A tyrosine on a strand of the target, a DUF4357 domain-containing protein from Neobacillus, lay against both helices of the starting design, a 79-residue minibinder. All structures and binding effects described here were computed, not measured.

Target sequence: MDNIFYAVSLNGVSGSGYPKHNGFLVVKGSKFSQEITLSISNGIAELRKKLIESNILVKEENYLVLTQDYLFTSASTASSLLFGRSSNGLKEWKLSNGKTLKEVLGKN

Starting binder: SEEMERDIRFLISALRFIPHKKRQLRKAIRKRRKAAGSSKEGRKLDREIRELRGQIATMESVARDLIERIEAEARAAAQ

Co-folded model of the target and the binder:
Amino acid sequence: MDNIFYAVSLNGVSGSGYPKHNGFLVVKGSKFSQEITLSISNGIAELRKKLIESNILVKEENYLVLTQDYLFTSASTASSLLFGRSSNGLKEWKLSNGKTLKEVLGKN
Amino acid sequence: SEEMERDIRFLISALRFIPHKKRQLRKAIRKRRKAAGSSKEGRKLDREIRELRGQIATMESVARDLIERIEAEARAAAQ
Repeated sequence: MDNIFYAVSLNGVSGSGYPKHNGFLVVKGSKFSQEITLSISNGIAELRKKLIESNILVKEENYLVLTQDYLFTSASTASSLLFGRSSNGLKEWKLSNGKTLKEVLGKN
Repeated sequence: SEEMERDIRFLISALRFIPHKKRQLRKAIRKRRKAAGSSKEGRKLDREIRELRGQIATMESVARDLIERIEAEARAAAQ
């Protein structure tokens, strides 16, 4: 059983990852939104700034690219930073068969 | 290598993701054909179709990037 989850958008934002250590690991090469909305929390905005300043997220023409695997504290933090907006990671992260993270965790 | 094995697993998973999304797209298109052209339901389906097309294109790009990465990893290992 493959437990790789994806979150993608129509504009090329793409994240791959899986739950780890009560958090959510996002894989090197994931493409994060360069834009953020006002709905994003101060904590997520500060994390974004930290990751850019440390070159873990690097600006490219259309996205921020994750240069190393990174363990986020939650799936929602990961997806919110990925999409640049408030989001529910339990619904955003999906397996290749379309099952959400919520569905996978609920079956445990 | 362990990194290349993970990349191959991600590629396989992405290649399974794409046909799943294409099936969703075909269903949405069929529903769109039944809906009145300017209806509220028709407009919701048009947005869903656009989103599915974009998600498919994005995941196809992800797969291409993985193929290139795996090829580079294989070439480096042969040196």

## Candidate 1: F10I

The binder's F10, on helix 1, rested on target I4, S16 and V27 and made a backbone hydrogen bond to that tyrosine, target Y6. Against the start, F10I likely tied on binding and was not kept. Isoleucine preserved those contacts and added packing on Y6, so an aromatic ring seemed dispensable here.

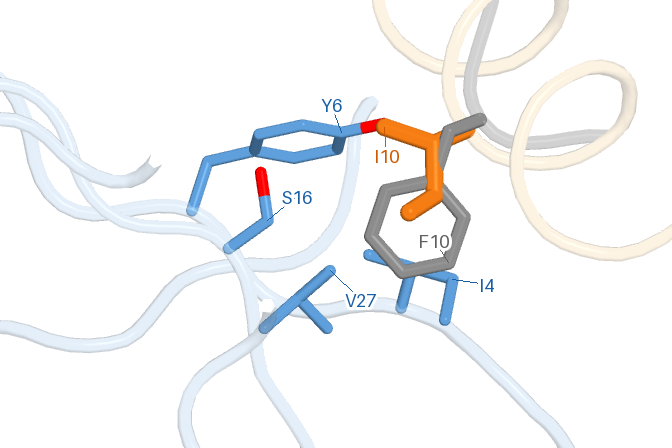
F10I beside target I4, Y6, S16 and V27, with the old side chain gray, the new one orange and target residues blue. Throughout, dashed lines are the polar contacts of just the one model drawn; the description keeps to bonds found in a majority of the models.

## Candidate 2: M59F

On helix 2, the binder's M59 lay against target Y6. M59F weakened predicted binding and was dropped. No reliable pose emerged; perhaps a rigid ring could not fit where flexible methionine had.

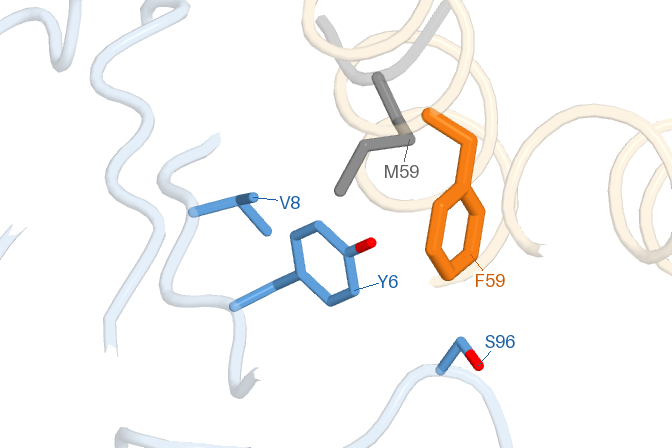
M59F with target Y6, V8 and S96.

## Candidate 3: R6Y

The binder's R6, on helix 1, touched target V27 and formed a salt bridge with target D69. R6Y yielded a looser binder in the prediction, with an uncertain placement. Tyrosine cannot supply the positive charge, a plausible reason for the loss.

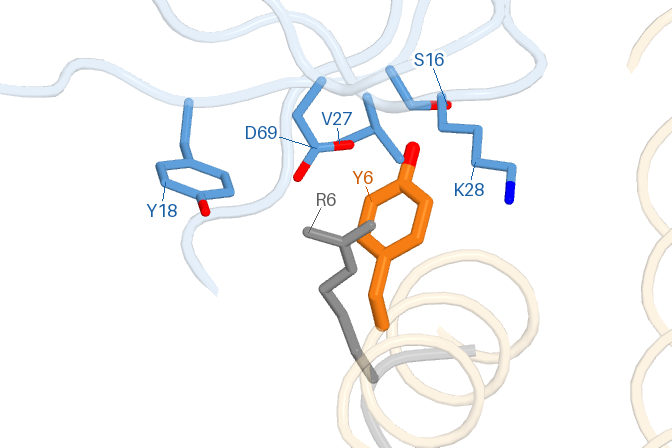
R6Y, overlaid on the earlier pose, with target V27, K28 and D69.

## Candidate 4: H20N+T58M

Binder H20, on helix 1, packed against target N97 and hydrogen-bonded to its backbone. Binder T58, on helix 2, touched target V8 and G12 and hydrogen-bonded to the backbones of S9 and G12. The computed outcome of H20N+T58M was a loss. The pose was unsettled. Methionine lacks threonine's hydroxyl, but either substitution could have been responsible.

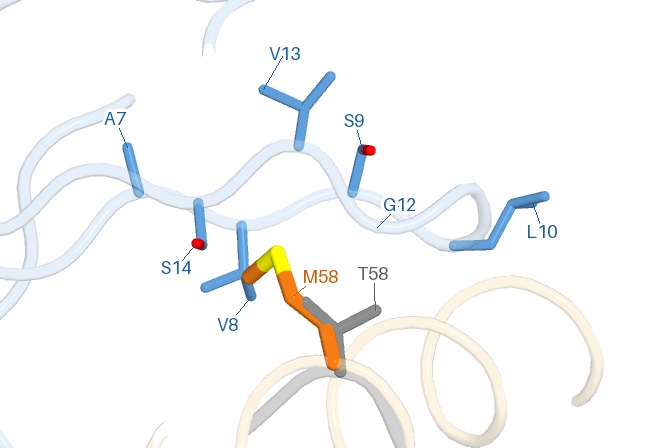
T58M, overlaid on the earlier pose, with target V8, S9 and G12.

## Candidate 5: R6Q+F10Y+M59L

These substitutions changed the binder's partners for target D69, the I4/V27 patch and Y6, respectively. The result was a weaker predicted hit than the start, without a dependable pose. Removing the salt bridge may have contributed, though the effects could not be separated.

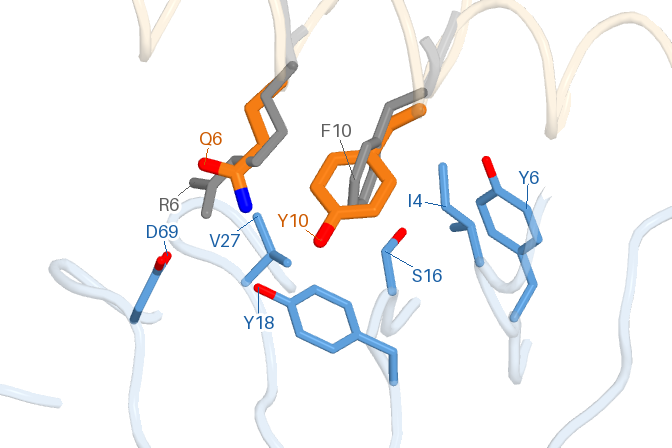
F10Y and R6Q, overlaid on the earlier pose, with target I4, Y6, V27 and D69.

## Candidate 6: P19E

The binder's P19 sat within helix 1 and had no lasting contact with the target. Against the start, P19E likely won on binding by a wide margin, becoming the best design so far. Glutamate made no steady contact either. Proline lacks the amide hydrogen that helices use for bonding, so replacing it probably steadied the segment carrying binder F17 and H20.

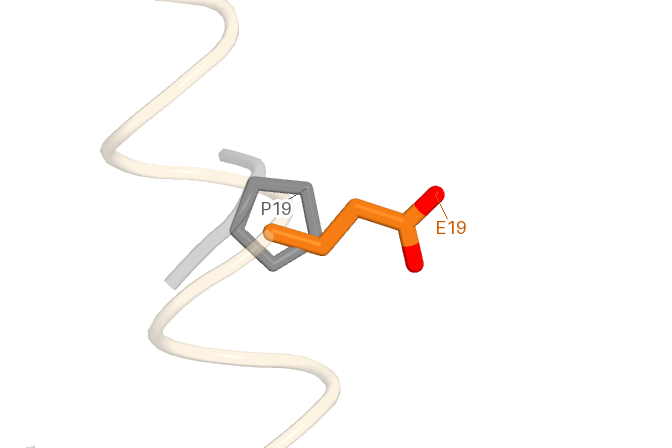
P19E, with no target residue near enough to draw.

## Candidate 7: R6F+F10Y+A14V

Binder R6 paired with target D69, binder F10 covered the I4/V27 patch, and binder A14 made a backbone hydrogen bond to target Y6. Together, the substitutions greatly weakened modelled binding. F6 kept target V27 but lost the salt bridge, Y10 exchanged its bond to target Y6 for one to S16, and V14 added packing on Y6. Despite small gains elsewhere, binder S13 left the tyrosine and T58 lost both backbone bonds, suggesting that the helices had shifted.

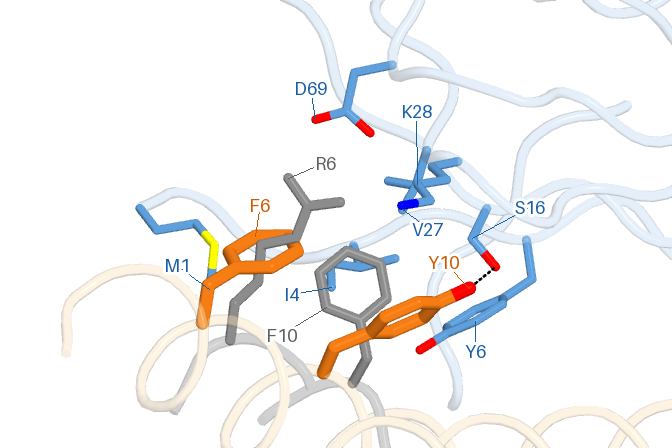
F10Y and R6F with target I4, Y6, S16, V27 and D69.

## Candidate 8: Q55A

The binder's Q55, on helix 2, leaned on target V8. Q55A yielded a binder predicted to be looser. Alanine only grazed V8, and binder T58 lost its bond to target G12. A longer side chain apparently helped seat this helix.

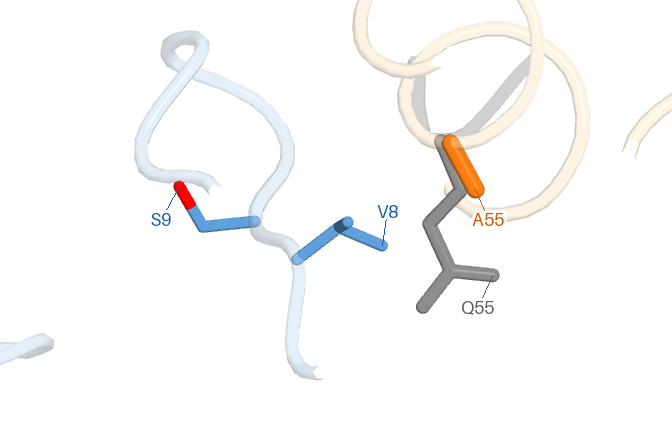
Q55A with target V8 and S9.

## Candidate 9: G54V+M59I

On helix 2, binder G54 skimmed target S9 and L10, while M59 now touched target V8 as well as Y6. The predicted outcome of G54V+M59I was a large loss, with no trustworthy pose. Both new residues are beta-branched, and either might have crowded the target strand or strained the helix.

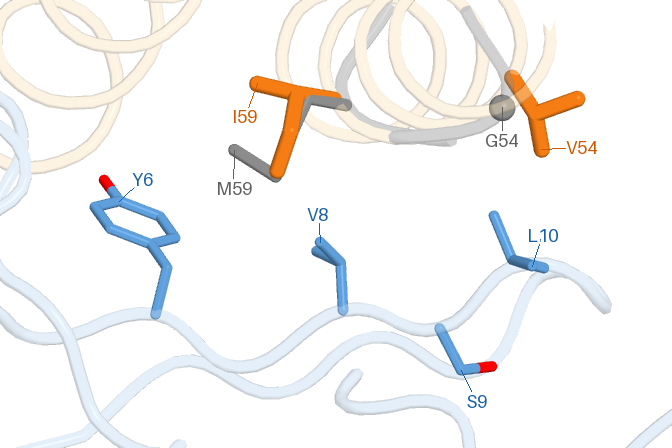
M59I and G54V with target Y6, V8, S9 and L10.

## Candidate 10: H20Y

Binder H20 lay on the target loop at S96 and N97, bonding to the N97 backbone. With H20Y, the binder was a stronger predicted hit and was carried forward. Tyrosine gave up the hydrogen bond and covered N97 and G98, while binder F17 traded target V8 for L95. The larger ring may have fitted the loop better in this design.

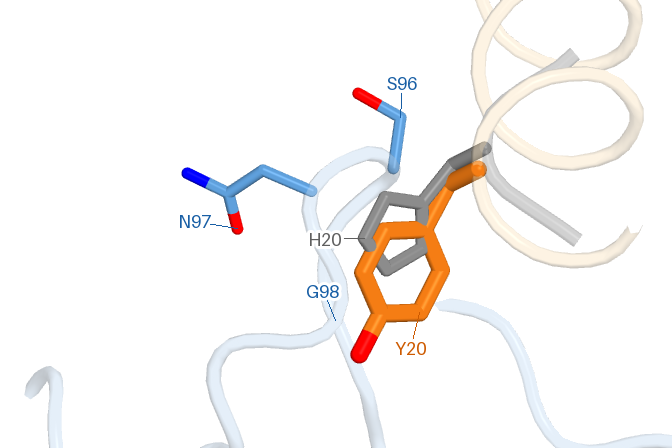
H20Y with target S96, N97 and G98.

## Candidate 11: R16E+S38G+Q55E

In the binder, R16 on helix 1 brushed target S96, S38 lay in a loop without steady target contact, and Q55 rested on target V8. Against the best design so far, the combination likely won on binding, and all three were kept. E16 hydrogen-bonded to target S96, E55 reached target S9 as well as V8, and G38 stayed out of contact. The new bond was a plausible but unisolated cause.

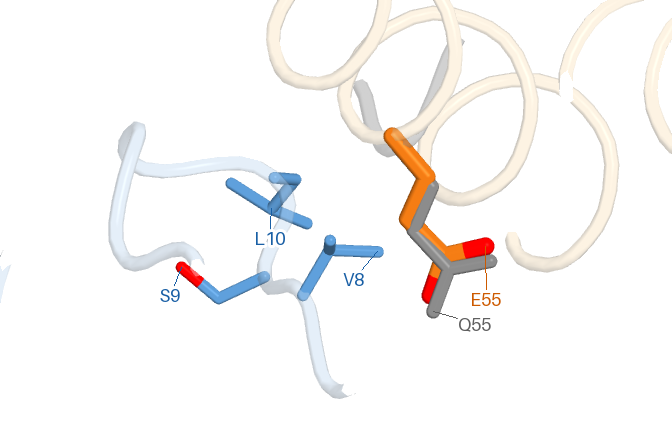
Q55E with target V8, S9 and L10.

## Candidate 12: E16R+M59A

Binder E16 held the bond to target S96, and M59 covered target Y6 and V8. E16R+M59A sharply weakened computed binding and left the pose in doubt. Arginine is a poor stand-in for a hydrogen-bond acceptor, and alanine offers little hydrophobic surface, so both could have hurt.

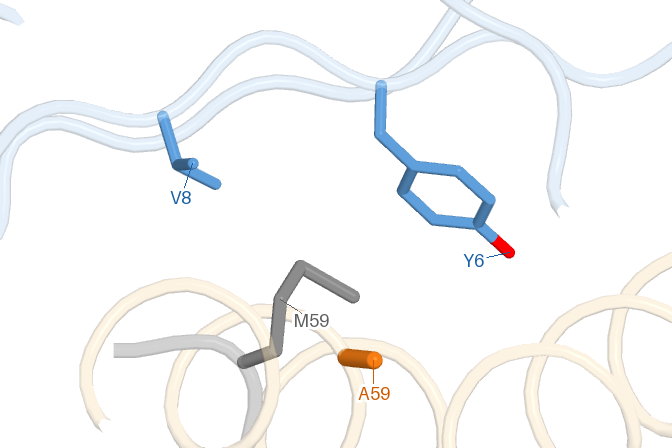
M59A with target Y6 and V8.

## Candidate 13: F10L+Y20K+K21H

Along binder helix 1, F10 touched target M1, I4, S16 and V27, Y20 covered target N97 and G98, and K21 scarcely reached target V8. The substitutions yielded a far looser predicted binder. L10 retained only I4 and the backbone bond to target Y6, K20 kept only N97, and H21 grazed target S96. Thinner packing at both ends of the site probably mattered, as may the lost bond from binder T58 to target G12.

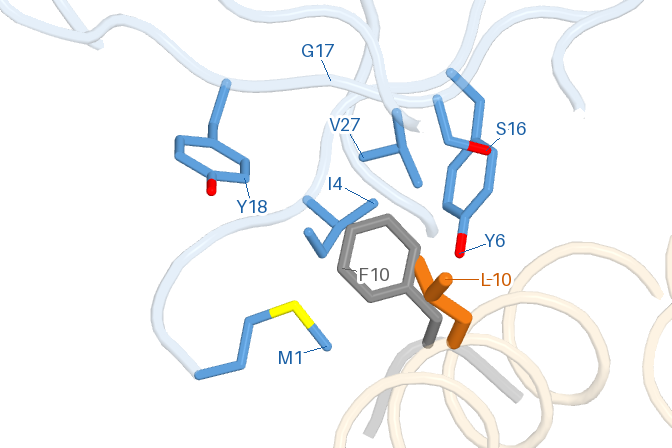
F10L with target M1, I4, Y6, S16 and V27.

## Candidate 14: E3D+F17I+D65Q

Binder E3 just reached target K28, F17 lay across target Y6, L95 and S96, and D65 on helix 2 paired with target K31. The modelled outcome was a heavy loss, with no clear docking position. Removing the ring between strand and loop, or the salt bridge, could explain it.

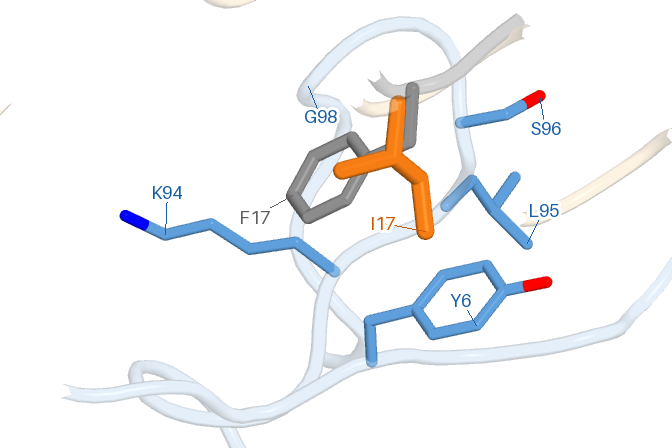
F17I, overlaid on the earlier pose, with target Y6, K94, L95 and S96.

## Candidate 15: E55A

The binder's E55 lay against target V8 and S9. With E55A, the binder was a much weaker predicted hit. Alanine again hardly reached V8. Although binder Y20 gained a bond to the target N97 backbone, E16 and T58 lost theirs to target S96 and G12, and F17 left target L95. Shortening this residue seemed to unsettle both helices.

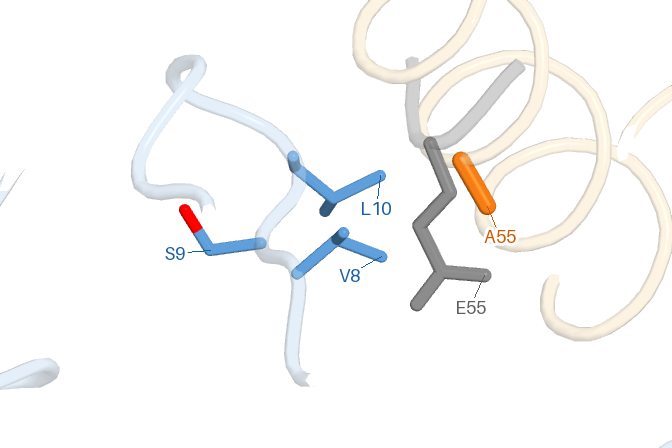
E55A with target V8, S9 and L10.

## Candidate 16: F10I+K21L

Binder F10 still covered target M1, I4, S16 and V27, and K21 brushed target V8. Against the best design so far, F10I+K21L likely won on binding and was adopted. I10 packed against target I4, Y6 and V27, while L21 had no stable contact. F10I alone had tied earlier, which hinted at K21L, perhaps through removing a positive charge that began near target K94. The background had changed, however, so the credit stayed uncertain.

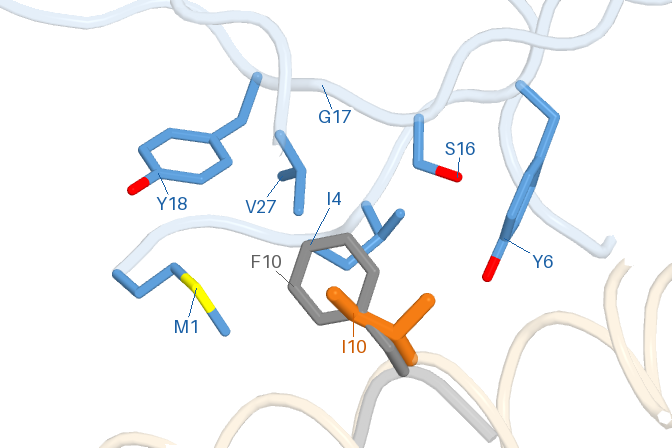
F10I with target M1, I4, Y6, S16 and V27.

## Candidate 17: E55Q

Binder E55 now packed only against target V8. E55Q had essentially no effect on predicted binding, and glutamate stayed. Glutamine made the same contact; taken with the alanine results, this suggested that reach mattered more than charge.

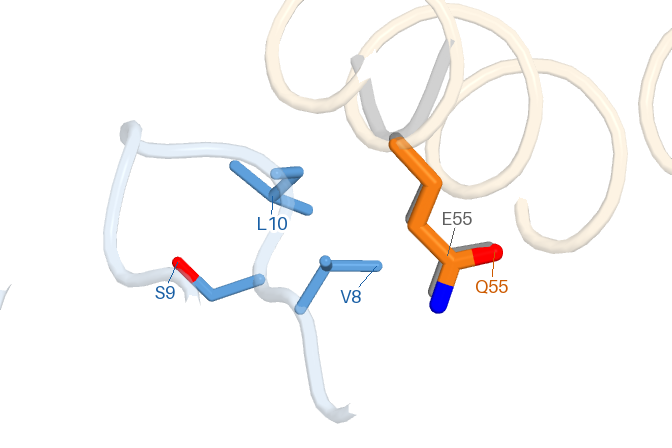
E55Q with target V8, S9 and L10.

## Candidate 18: Y20H

Binder Y20 rested on target N97 and G98. Y20H yielded a binder predicted to be about equivalent, so tyrosine remained. Histidine restored the N97 backbone bond and now reached G98 too, which may explain why tyrosine's earlier advantage disappeared.

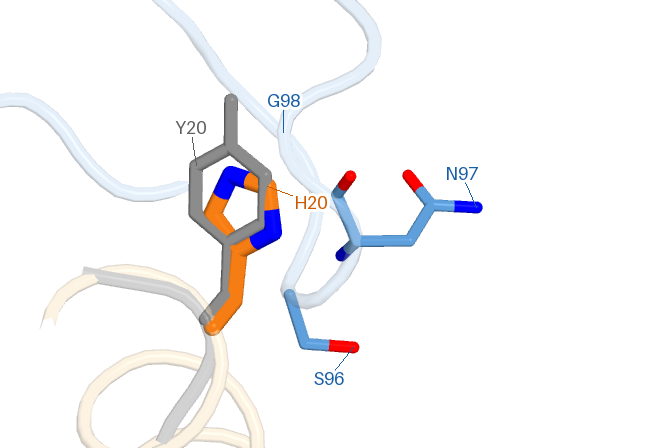
Y20H with target S96, N97 and G98.

## What the target wants

The overall best was candidate 16, carrying F10I+R16E+P19E+H20Y+K21L+S38G+Q55E. It was predicted to bind far better than the start, with a confidently modelled interface.

Final binder: SEEMERDIRILISALEFIEYLKRQLRKAIRKRRKAAGGSKEGRKLDREIRELRGEIATMESVARDLIERIEAEARAAAQ

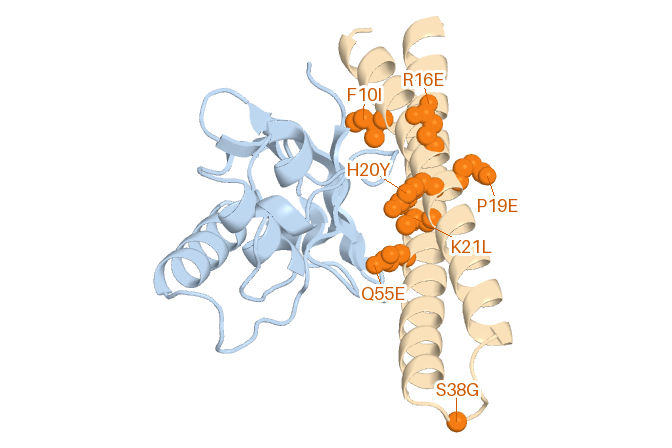
The final complex, with the target pale blue, the binder pale orange and side chains changed from the start as orange spheres.

The predictions favored two helices packed around target Y6 and V8. On binder helix 1, that meant isoleucine or phenylalanine at 10, small residues at 13 and 14, and phenylalanine at 17, with glutamate at 16 and tyrosine or histidine at 20 meeting the target's S96–G98 loop. On helix 2, they favored glutamate or glutamine at 55, threonine at 58 for bonds to the target backbone, and flexible methionine at 59. Binder R6 and D65 supplied opposite charges for target D69 and K31. Several of these preferences rested only on contacts or combined substitutions.

The clearest things to avoid were proline at binder position 19, alanine at 55, phenylalanine at 59 and tyrosine in place of R6. The only large predicted gain in a single step came at a position without steady target contact, so a sound helix appeared to deserve as much attention as the side chains it presented.